# Minibinder variants against an HTH hxlR-type domain-containing protein

The target was an HTH hxlR-type domain-containing protein.

Target sequence: MSEDRHVLPECHVARFLAVLEGPWATLIVRELLSGPKRFTELRAGLPGISPKTLSARLKRLEETRLVTRTSYPEVPPRVEYELTPAGARLERVLAAMAEWAERDLPREIPVPA

Starting binder sequence: SFAEKTEKFIVIFVLFEYIVRHAATSKNRDEVRDKAEEFYDNYESMTVDEMFDEAEEIMKLVN

Predicted complex (target, then binder):
């Protein structure tokens, strides 16, 4: 865990990684790139994620201002999660990561037995 | 280093997604998910080769 809060590039990378801390966080951001989603829609796009984990990750992403939660006055209330402008700007970062992985992954991805 | 941290982050993201999506229909899904999440929480202490080896071991649980 980074203890330093320097203005150097390494400090900024560490701060970026901390924002996407933990499993599932990056995948949740990717799911929200296509627009606002309800909790159940996020779970459907992230097979295997537990409700407890999804809830915790959404709360963390909200705390870091990458995701916003909106409650619409319907019966029952409709709650949606959406990327903030800062969260949406991660699209280019995730695309660059995917491009690097497509070309430069050092080993082949393991296949199921 | 900056490059090494960036590489590992990309690798863990790709391996984690691969594992959890392939486990989605496995009868061992919960065990695979738990191991993948633990892997994600500990990857920084591994070399890239160790990360691929760990992913391979986890994938043996997917049927």
């Amino acid at each position: 865990m980074s203890e330093d809060r320097h203005v150097l590039p390494e400090c900024h990378v560490a701060r970026f990684l901390a924002v996407l801390e933990g499993p599932w966080a990056t995948l949740i951001v990717r799911e929200l790139l296509s627009g606002p989603k309800r909790f159940t829609e996020l779970r459907a796009g992230l097979p295997g994620i537990s409700p407890k984990t999804l809830s915790a990750r959404l709360k963390r992403l909200e705390e870091t201002r990458l995701v916003t939660r909106t409650s619409y006055p319907e019966v029952p209330p409709r709650v949606e999660y959406e990327l903030t402008p800062a969260g949406a700007r991660l699209e280019r970062v995730l695309a660059a990561m995917a491009e690097w992985a497509e070309r430069d992954l050092p080993r082949e991805i393991p296949v199921p037995a | 280093s900056f490059a090494e941290k960036t590489e590992k982050f990309i690798v863990i993201f790709v391996l984690f997604e691969y594992i959890v999506r392939h486990a989605a229909t496995s009868k061992n899904r919960d065990e695979v998910r738990d191991k993948a999440e633990e892997f994600y929480d500990n990857y920084e202490s591994m070399t890239v080769d160790e990360m691929f080896d760990e992913a391979e071991e986890i994938m043996k649980l997917v049927n």

All structures and outcomes described here were computed, and none rests on a measured affinity.

## Binder helices 1 and 2

Round 1 introduced F16W in binder helix 1, and predicted affinity fell far below that of the starting design, the initial baseline. Phe16 had rested against target Pro23, Trp24 and Leu27, and tryptophan reached the same residues. However, binder Glu37 stopped packing against target Trp24, and binder Glu7 lost target Trp100. The larger ring may have crowded the patch and shifted the binder. The mutation was dropped.

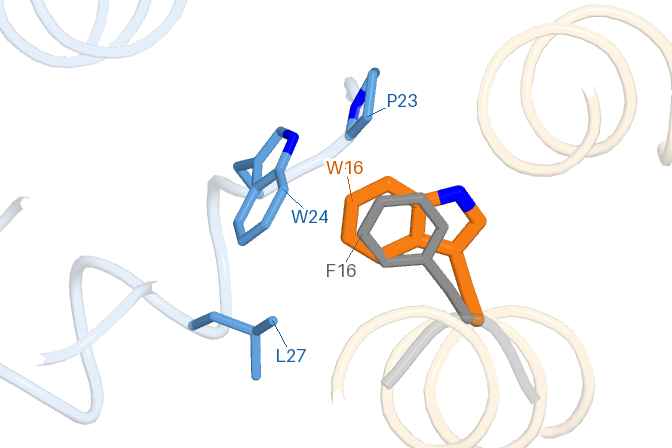
F16W beside target Pro23, Trp24 and Leu27, with the old side chain in gray, the new one in orange and the target's residues in blue. Throughout, dashed lines are the polar contacts of just the one model drawn; some don't hold up in repeat predictions, and the text doesn't count them.

Round 2 combined E17R/Y40M, and the variant was predicted to bind far more weakly. In the baseline, Glu17 in helix 1 touched target Leu27 and formed a salt bridge with target Arg30, while Tyr40 in helix 2 lay over target Gly22 and Pro23. The variant could not be placed reliably on the target. Arginine at position 17 would be expected to repel Arg30, but this round could not separate that effect from the loss of the tyrosine. Neither mutation was kept.

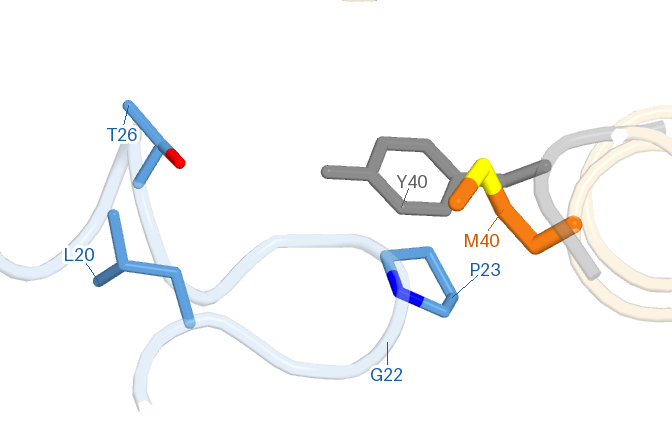
Y40M near target Leu20, Gly22, Pro23 and Thr26, with the variant superimposed on the earlier design's pose.

Round 3 tested Y40L, which sharply decreased predicted affinity and was discarded. With leucine in place of the tyrosine covering target Gly22 and Pro23, no dependable binding arrangement emerged. Glycine and proline offer a shallow surface that suits a flat ring, and a shorter, branched side chain probably covered it poorly.

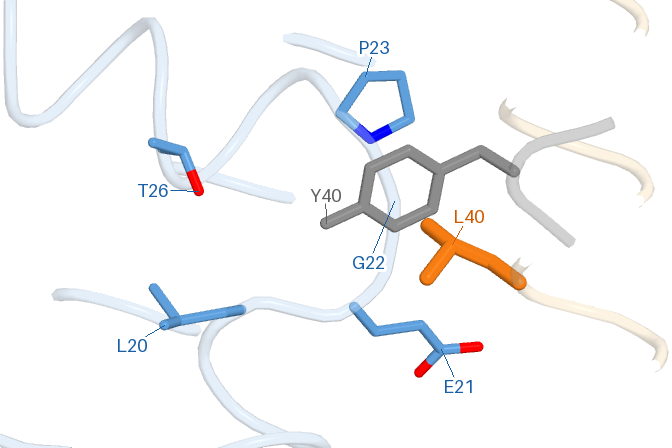
Y40L with target Leu20, Glu21, Gly22, Pro23 and Thr26.

In round 4, R29K in helix 2 was predicted to be very harmful, and the baseline stood. Arg29 had leaned on target Gly48, whereas lysine made no lasting contact. Elsewhere, binder Phe13 lost target Arg30 and binder Phe52 lost target Pro106, although new contacts appeared, including a salt bridge from binder Glu56 to target Arg107. Since the charge was preserved, arginine's reach or its flat guanidinium group may have been what mattered.

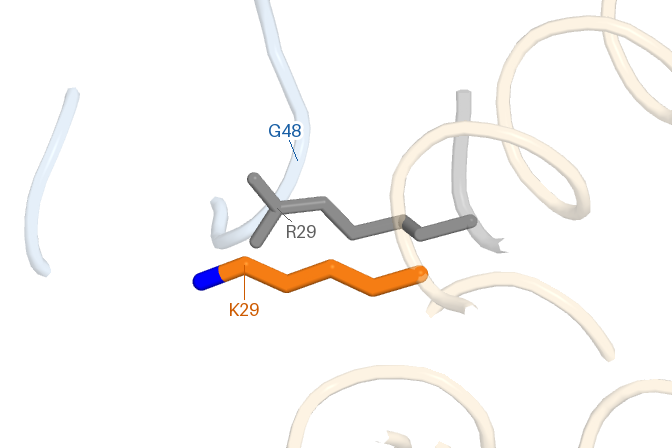
R29K and target Gly48.

Round 5 made V14L/E17Q in helix 1, and predicted affinity was lower. Val14 had touched target Ile109, while leucine met target Ala101 instead. Gln17 stayed against target Leu27 but replaced the salt bridge to target Arg30 with a neutral hydrogen bond. Binder Arg21 also lost its links to target Glu31 and the Gly45 backbone, and new contacts with target Arg107 and Val111 did not compensate. Either the altered packing or the missing charge could have been responsible, and both mutations were set aside.

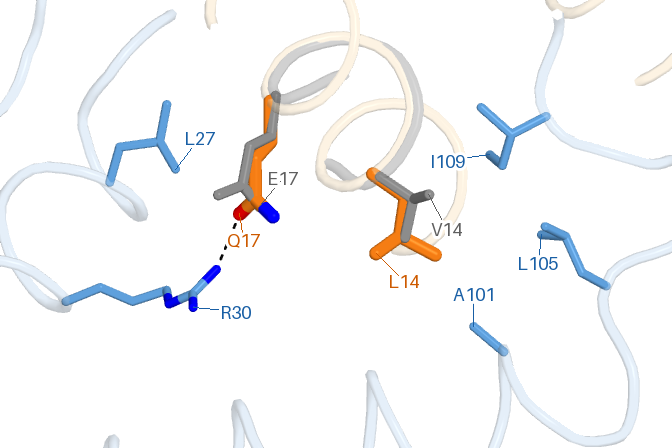
V14L/E17Q among target Leu27, Arg30, Ala101, Leu105 and Ile109.

## The target's C-terminal region and Pro23 loop

Round 6 placed F52Q in helix 3, giving a design predicted to bind much worse. Phe52 had nestled against target Leu105, Pro106, Arg107 and Glu108, and the glutamine variant yielded no trustworthy model of the complex. A flexible polar amide was probably a poor substitute for a broad hydrophobic ring along this loop. Phe52 stayed.

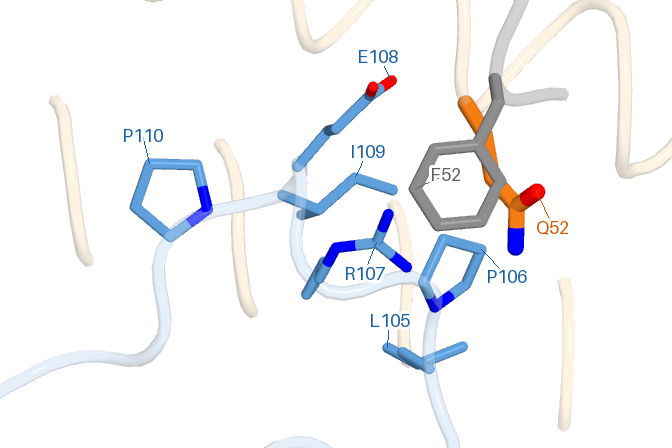
F52Q along the target loop from Leu105 to Pro110.

With E7A in round 7, predicted affinity decreased steeply, so the glutamate was retained. Glu7 in helix 1 had lain against target Trp100, and with alanine there the binder's placement became uncertain. A charged residue can also supply packing surface, and alanine may have removed too much of that surface or a useful polar group. The Trp100 contact alone did not clearly explain so large an effect.

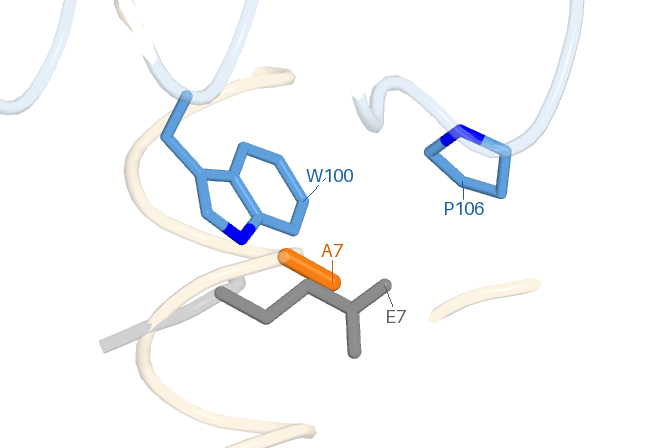
E7A near target Trp100 and Pro106, with the variant overlaid on the earlier design's pose.

Round 8 tried Y40M alone, which was predicted to bind far more weakly and was not adopted. The ring over target Gly22 and Pro23 was gone, and again no reliable complex was obtained. This mutation was therefore enough to produce a large loss like that of round 2, leaving the effect of E17R unknown. The results for leucine and methionine together suggested that hydrophobicity was insufficient here, and that tyrosine's ring, its hydroxyl or both mattered.

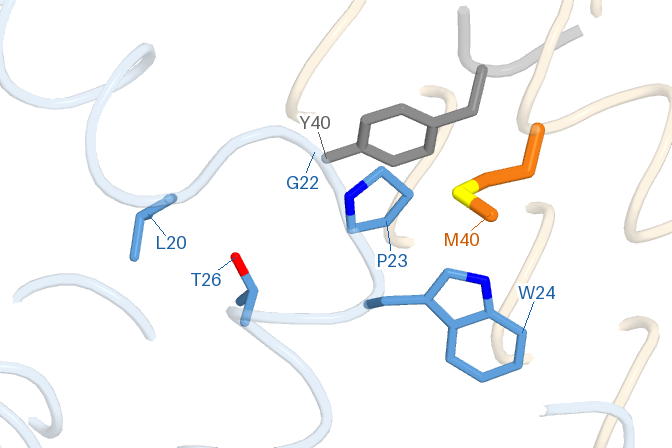
Y40M with target Leu20, Gly22, Pro23, Trp24 and Thr26.

Round 9 brought L15M to helix 1, and predicted affinity was much lower. Leu15 had only grazed target Pro110, yet the methionine variant could not be positioned with any certainty. The contacts did not explain this, although leucine may have helped hold the binder's own helices together. The starting design remained the baseline.

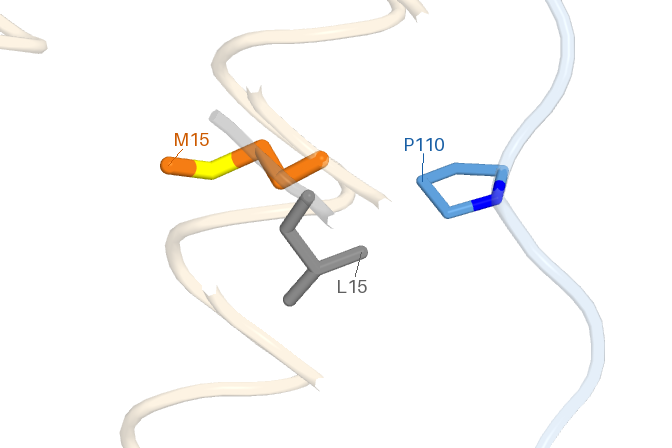
L15M and target Pro110, with the variant superimposed on the earlier design's pose.

## The target-facing side of helix 1

Round 10 paired F2M/T6V, and the design was predicted to bind more tightly. Phe2 had contacted target Glu10 and Val13, and methionine kept these while also reaching Ala14. Thr6 had no consistent partner, whereas valine brushed target Val13 and Leu17. Binder Phe9 also picked up target Thr26. A flexible side chain at position 2 and a methyl in place of a hydroxyl at position 6 plausibly suited this largely nonpolar helix face, but neither could be credited separately. Both entered the baseline.

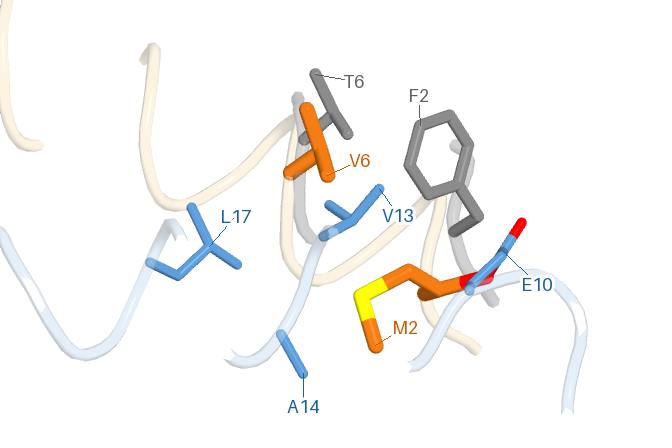
F2M/T6V facing target Glu10, Val13, Ala14 and Leu17.

Round 11 added Y18K, which increased predicted affinity and was carried forward. Tyr18 had packed against target Ile109 and Pro110 and hydrogen-bonded to the Pro110 backbone. Lysine kept only Ile109, but binder Met59 gained packing against target Pro110 and Val111, and binder Val62 reached target Pro112. Removing the bulky ring may have let the target's tail settle against the end of helix 3. Binder Arg21 lost its links to target Glu31 and Gly45, as in round 5, so that loss did not by itself rule out an improvement.

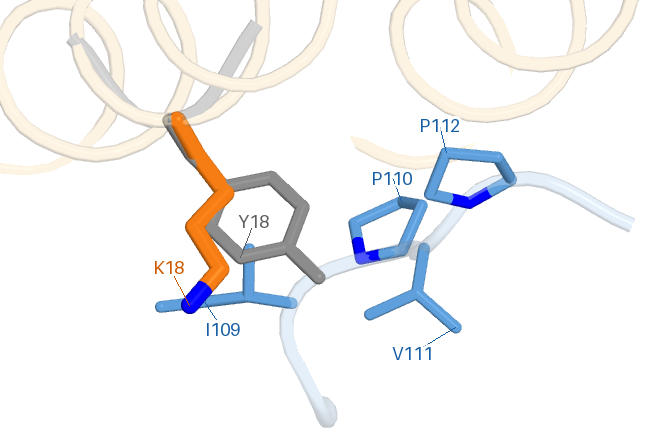
Y18K beside target Ile109, Pro110, Val111 and Pro112.

In round 12, F13N was predicted to be helpful and joined the baseline. Phe13 had been surrounded by target Thr26, Leu27, Arg30 and Met97, and asparagine exchanged that packing for a hydrogen bond to Thr26. In helix 2, Tyr40 gained a hydrogen bond to the backbone of target Gly22, and Tyr43 gained packing and a hydrogen bond with target Glu21. A smaller polar side chain may have satisfied the threonine hydroxyl while allowing the neighboring surfaces to fit more closely.

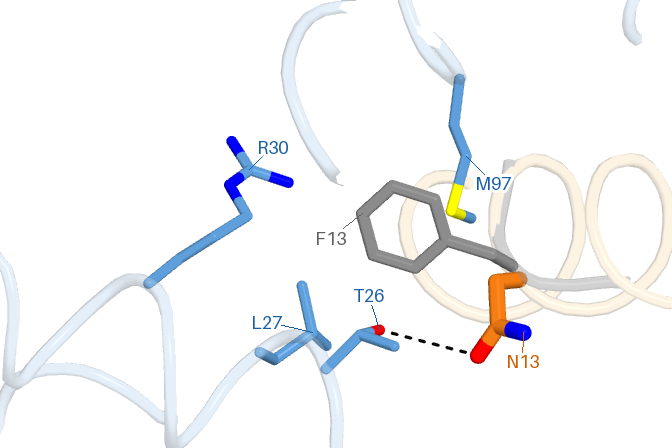
F13N among target Thr26, Leu27, Arg30 and Met97.

Round 13 tested M2Q/N13Q, with essentially no change in predicted affinity. Met2 had touched target Val13 and Ala14, and glutamine kept only Val13. Gln13 preserved the hydrogen bond to target Thr26 and added packing against Thr26 and Met97. Binder Tyr43 lost its hold on target Glu21, but binder Glu44 also no longer sat close to that like charge. Gains and losses may have cancelled, and either amide seemed able to partner Thr26. The baseline kept Met2 and Asn13.

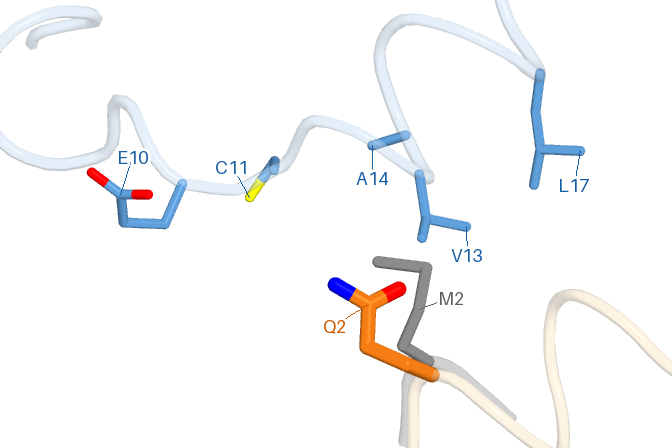
M2Q with target Glu10, Cys11, Val13, Ala14 and Leu17.

## Around target Arg107, Trp100 and Trp24

Round 14 put D49Y in helix 3, and the variant was predicted to bind about as well as the baseline. Asp49 had engaged target Arg107 through a salt bridge and a backbone hydrogen bond. Tyrosine retained the backbone bond and lay against target Pro106 and Arg107, so the new packing apparently made up for the lost charge pair. The mutation was not carried forward.

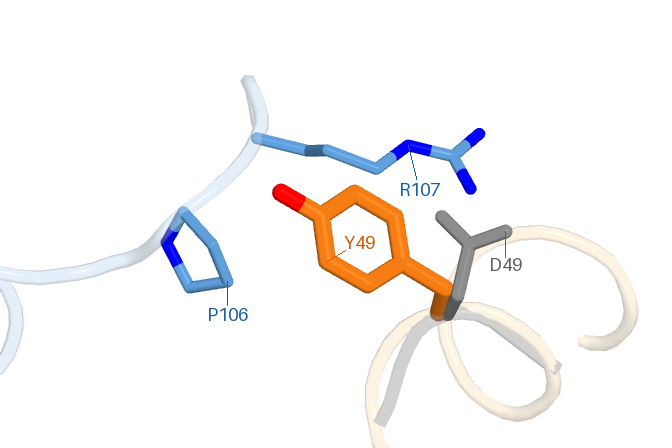
D49Y next to target Pro106 and Arg107.

E7D, in round 15, was predicted to be harmless but offered no clear gain, leaving the baseline unchanged. Aspartate contacted target Trp100 as glutamate had. Binder Val11 also reached Trp100, while binder Tyr43 lost its packing against target Glu21. Set beside E7A, which was made on an earlier baseline, this suggested that position 7 tolerated a shorter acidic side chain better than truncation to a methyl group.

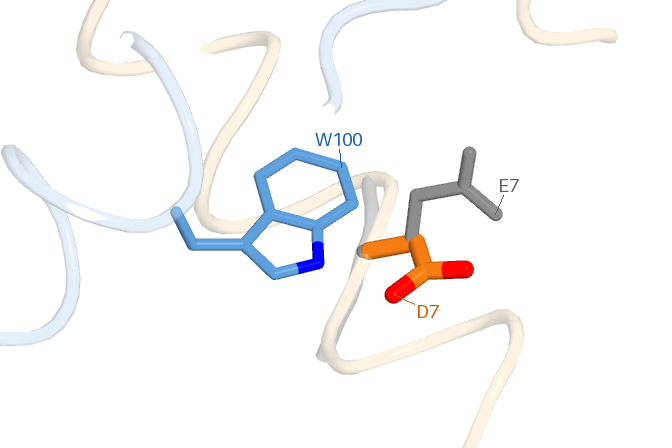
E7D and target Trp100.

Round 16 combined F16I/E37Y, and predicted affinity dropped greatly. Where Phe16 had covered target Pro23, Trp24 and Leu27, isoleucine only skimmed Pro23. Tyr37 in helix 2 reproduced the glutamate's packing against target Pro23 and Trp24 and its hydrogen bond to Trp24. Binder Arg29 lost its packing against target Gly48, and binder Arg33 and Tyr43 lost their hydrogen bonds to target Gly48 and Glu21, respectively. The contacts pointed toward the missing ring at position 16, but the bulkier Tyr37 could also have displaced helix 2. Neither mutation was kept.

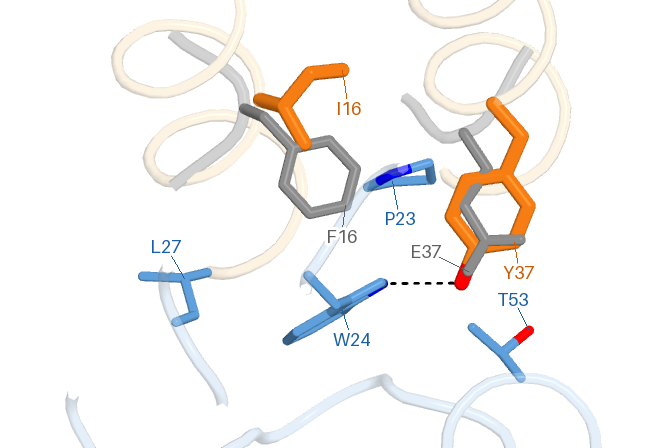
F16I/E37Y with target Pro23, Trp24, Leu27 and Thr53.

## The whole interface

The best design in the series was that of round 12, which carried F2M/T6V/F13N/Y18K and was predicted to bind far more tightly than the starting design, with a confidently modelled interface.

Final binder sequence: SMAEKVEKFIVINVLFEKIVRHAATSKNRDEVRDKAEEFYDNYESMTVDEMFDEAEEIMKLVN

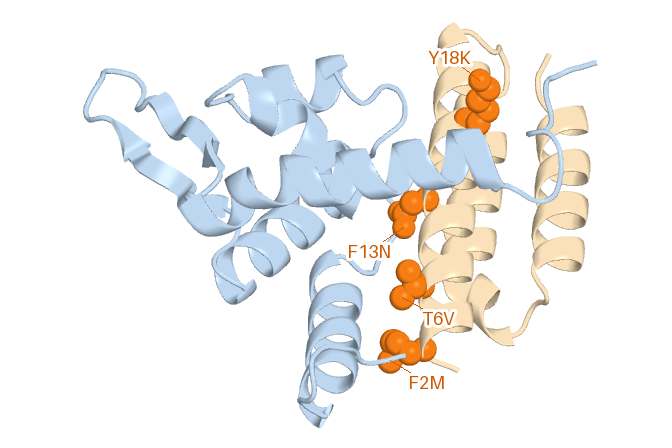
The final complex, with the target in pale blue, the binder in pale orange and the side chains of F2M/T6V/F13N/Y18K as orange spheres.

The predictions favored an interface carried by well-fitted aromatic side chains: binder Phe16 against target Pro23, Trp24 and Leu27, binder Tyr40 over target Gly22 and Pro23, and binder Phe52 against target Pro106 and Arg107. Around these, they favored arginine at binder position 29 beside target Gly48, an acidic residue at position 7 against target Trp100, and leucine at position 15. Binder Val14 and Glu17, facing target Ile109 and Arg30, were best left in place, though neither was changed alone.

Along helix 1, predicted affinity was higher with the nonpolar Met2 and Val6 pair near target Val13, an amide at position 13 that could hydrogen-bond to target Thr26, and lysine in place of tyrosine at position 18 beside the target's tail. Binder position 49 accepted either a salt bridge or aromatic packing with target Arg107.

The predictions disfavored enlarging binder Phe16 to tryptophan, the F16I/E37Y pair, and the nonaromatic replacements tried at positions 40 and 52. They also went against alanine at position 7, the paired mutations that removed the negative charge at position 17, and the seemingly conservative R29K and L15M.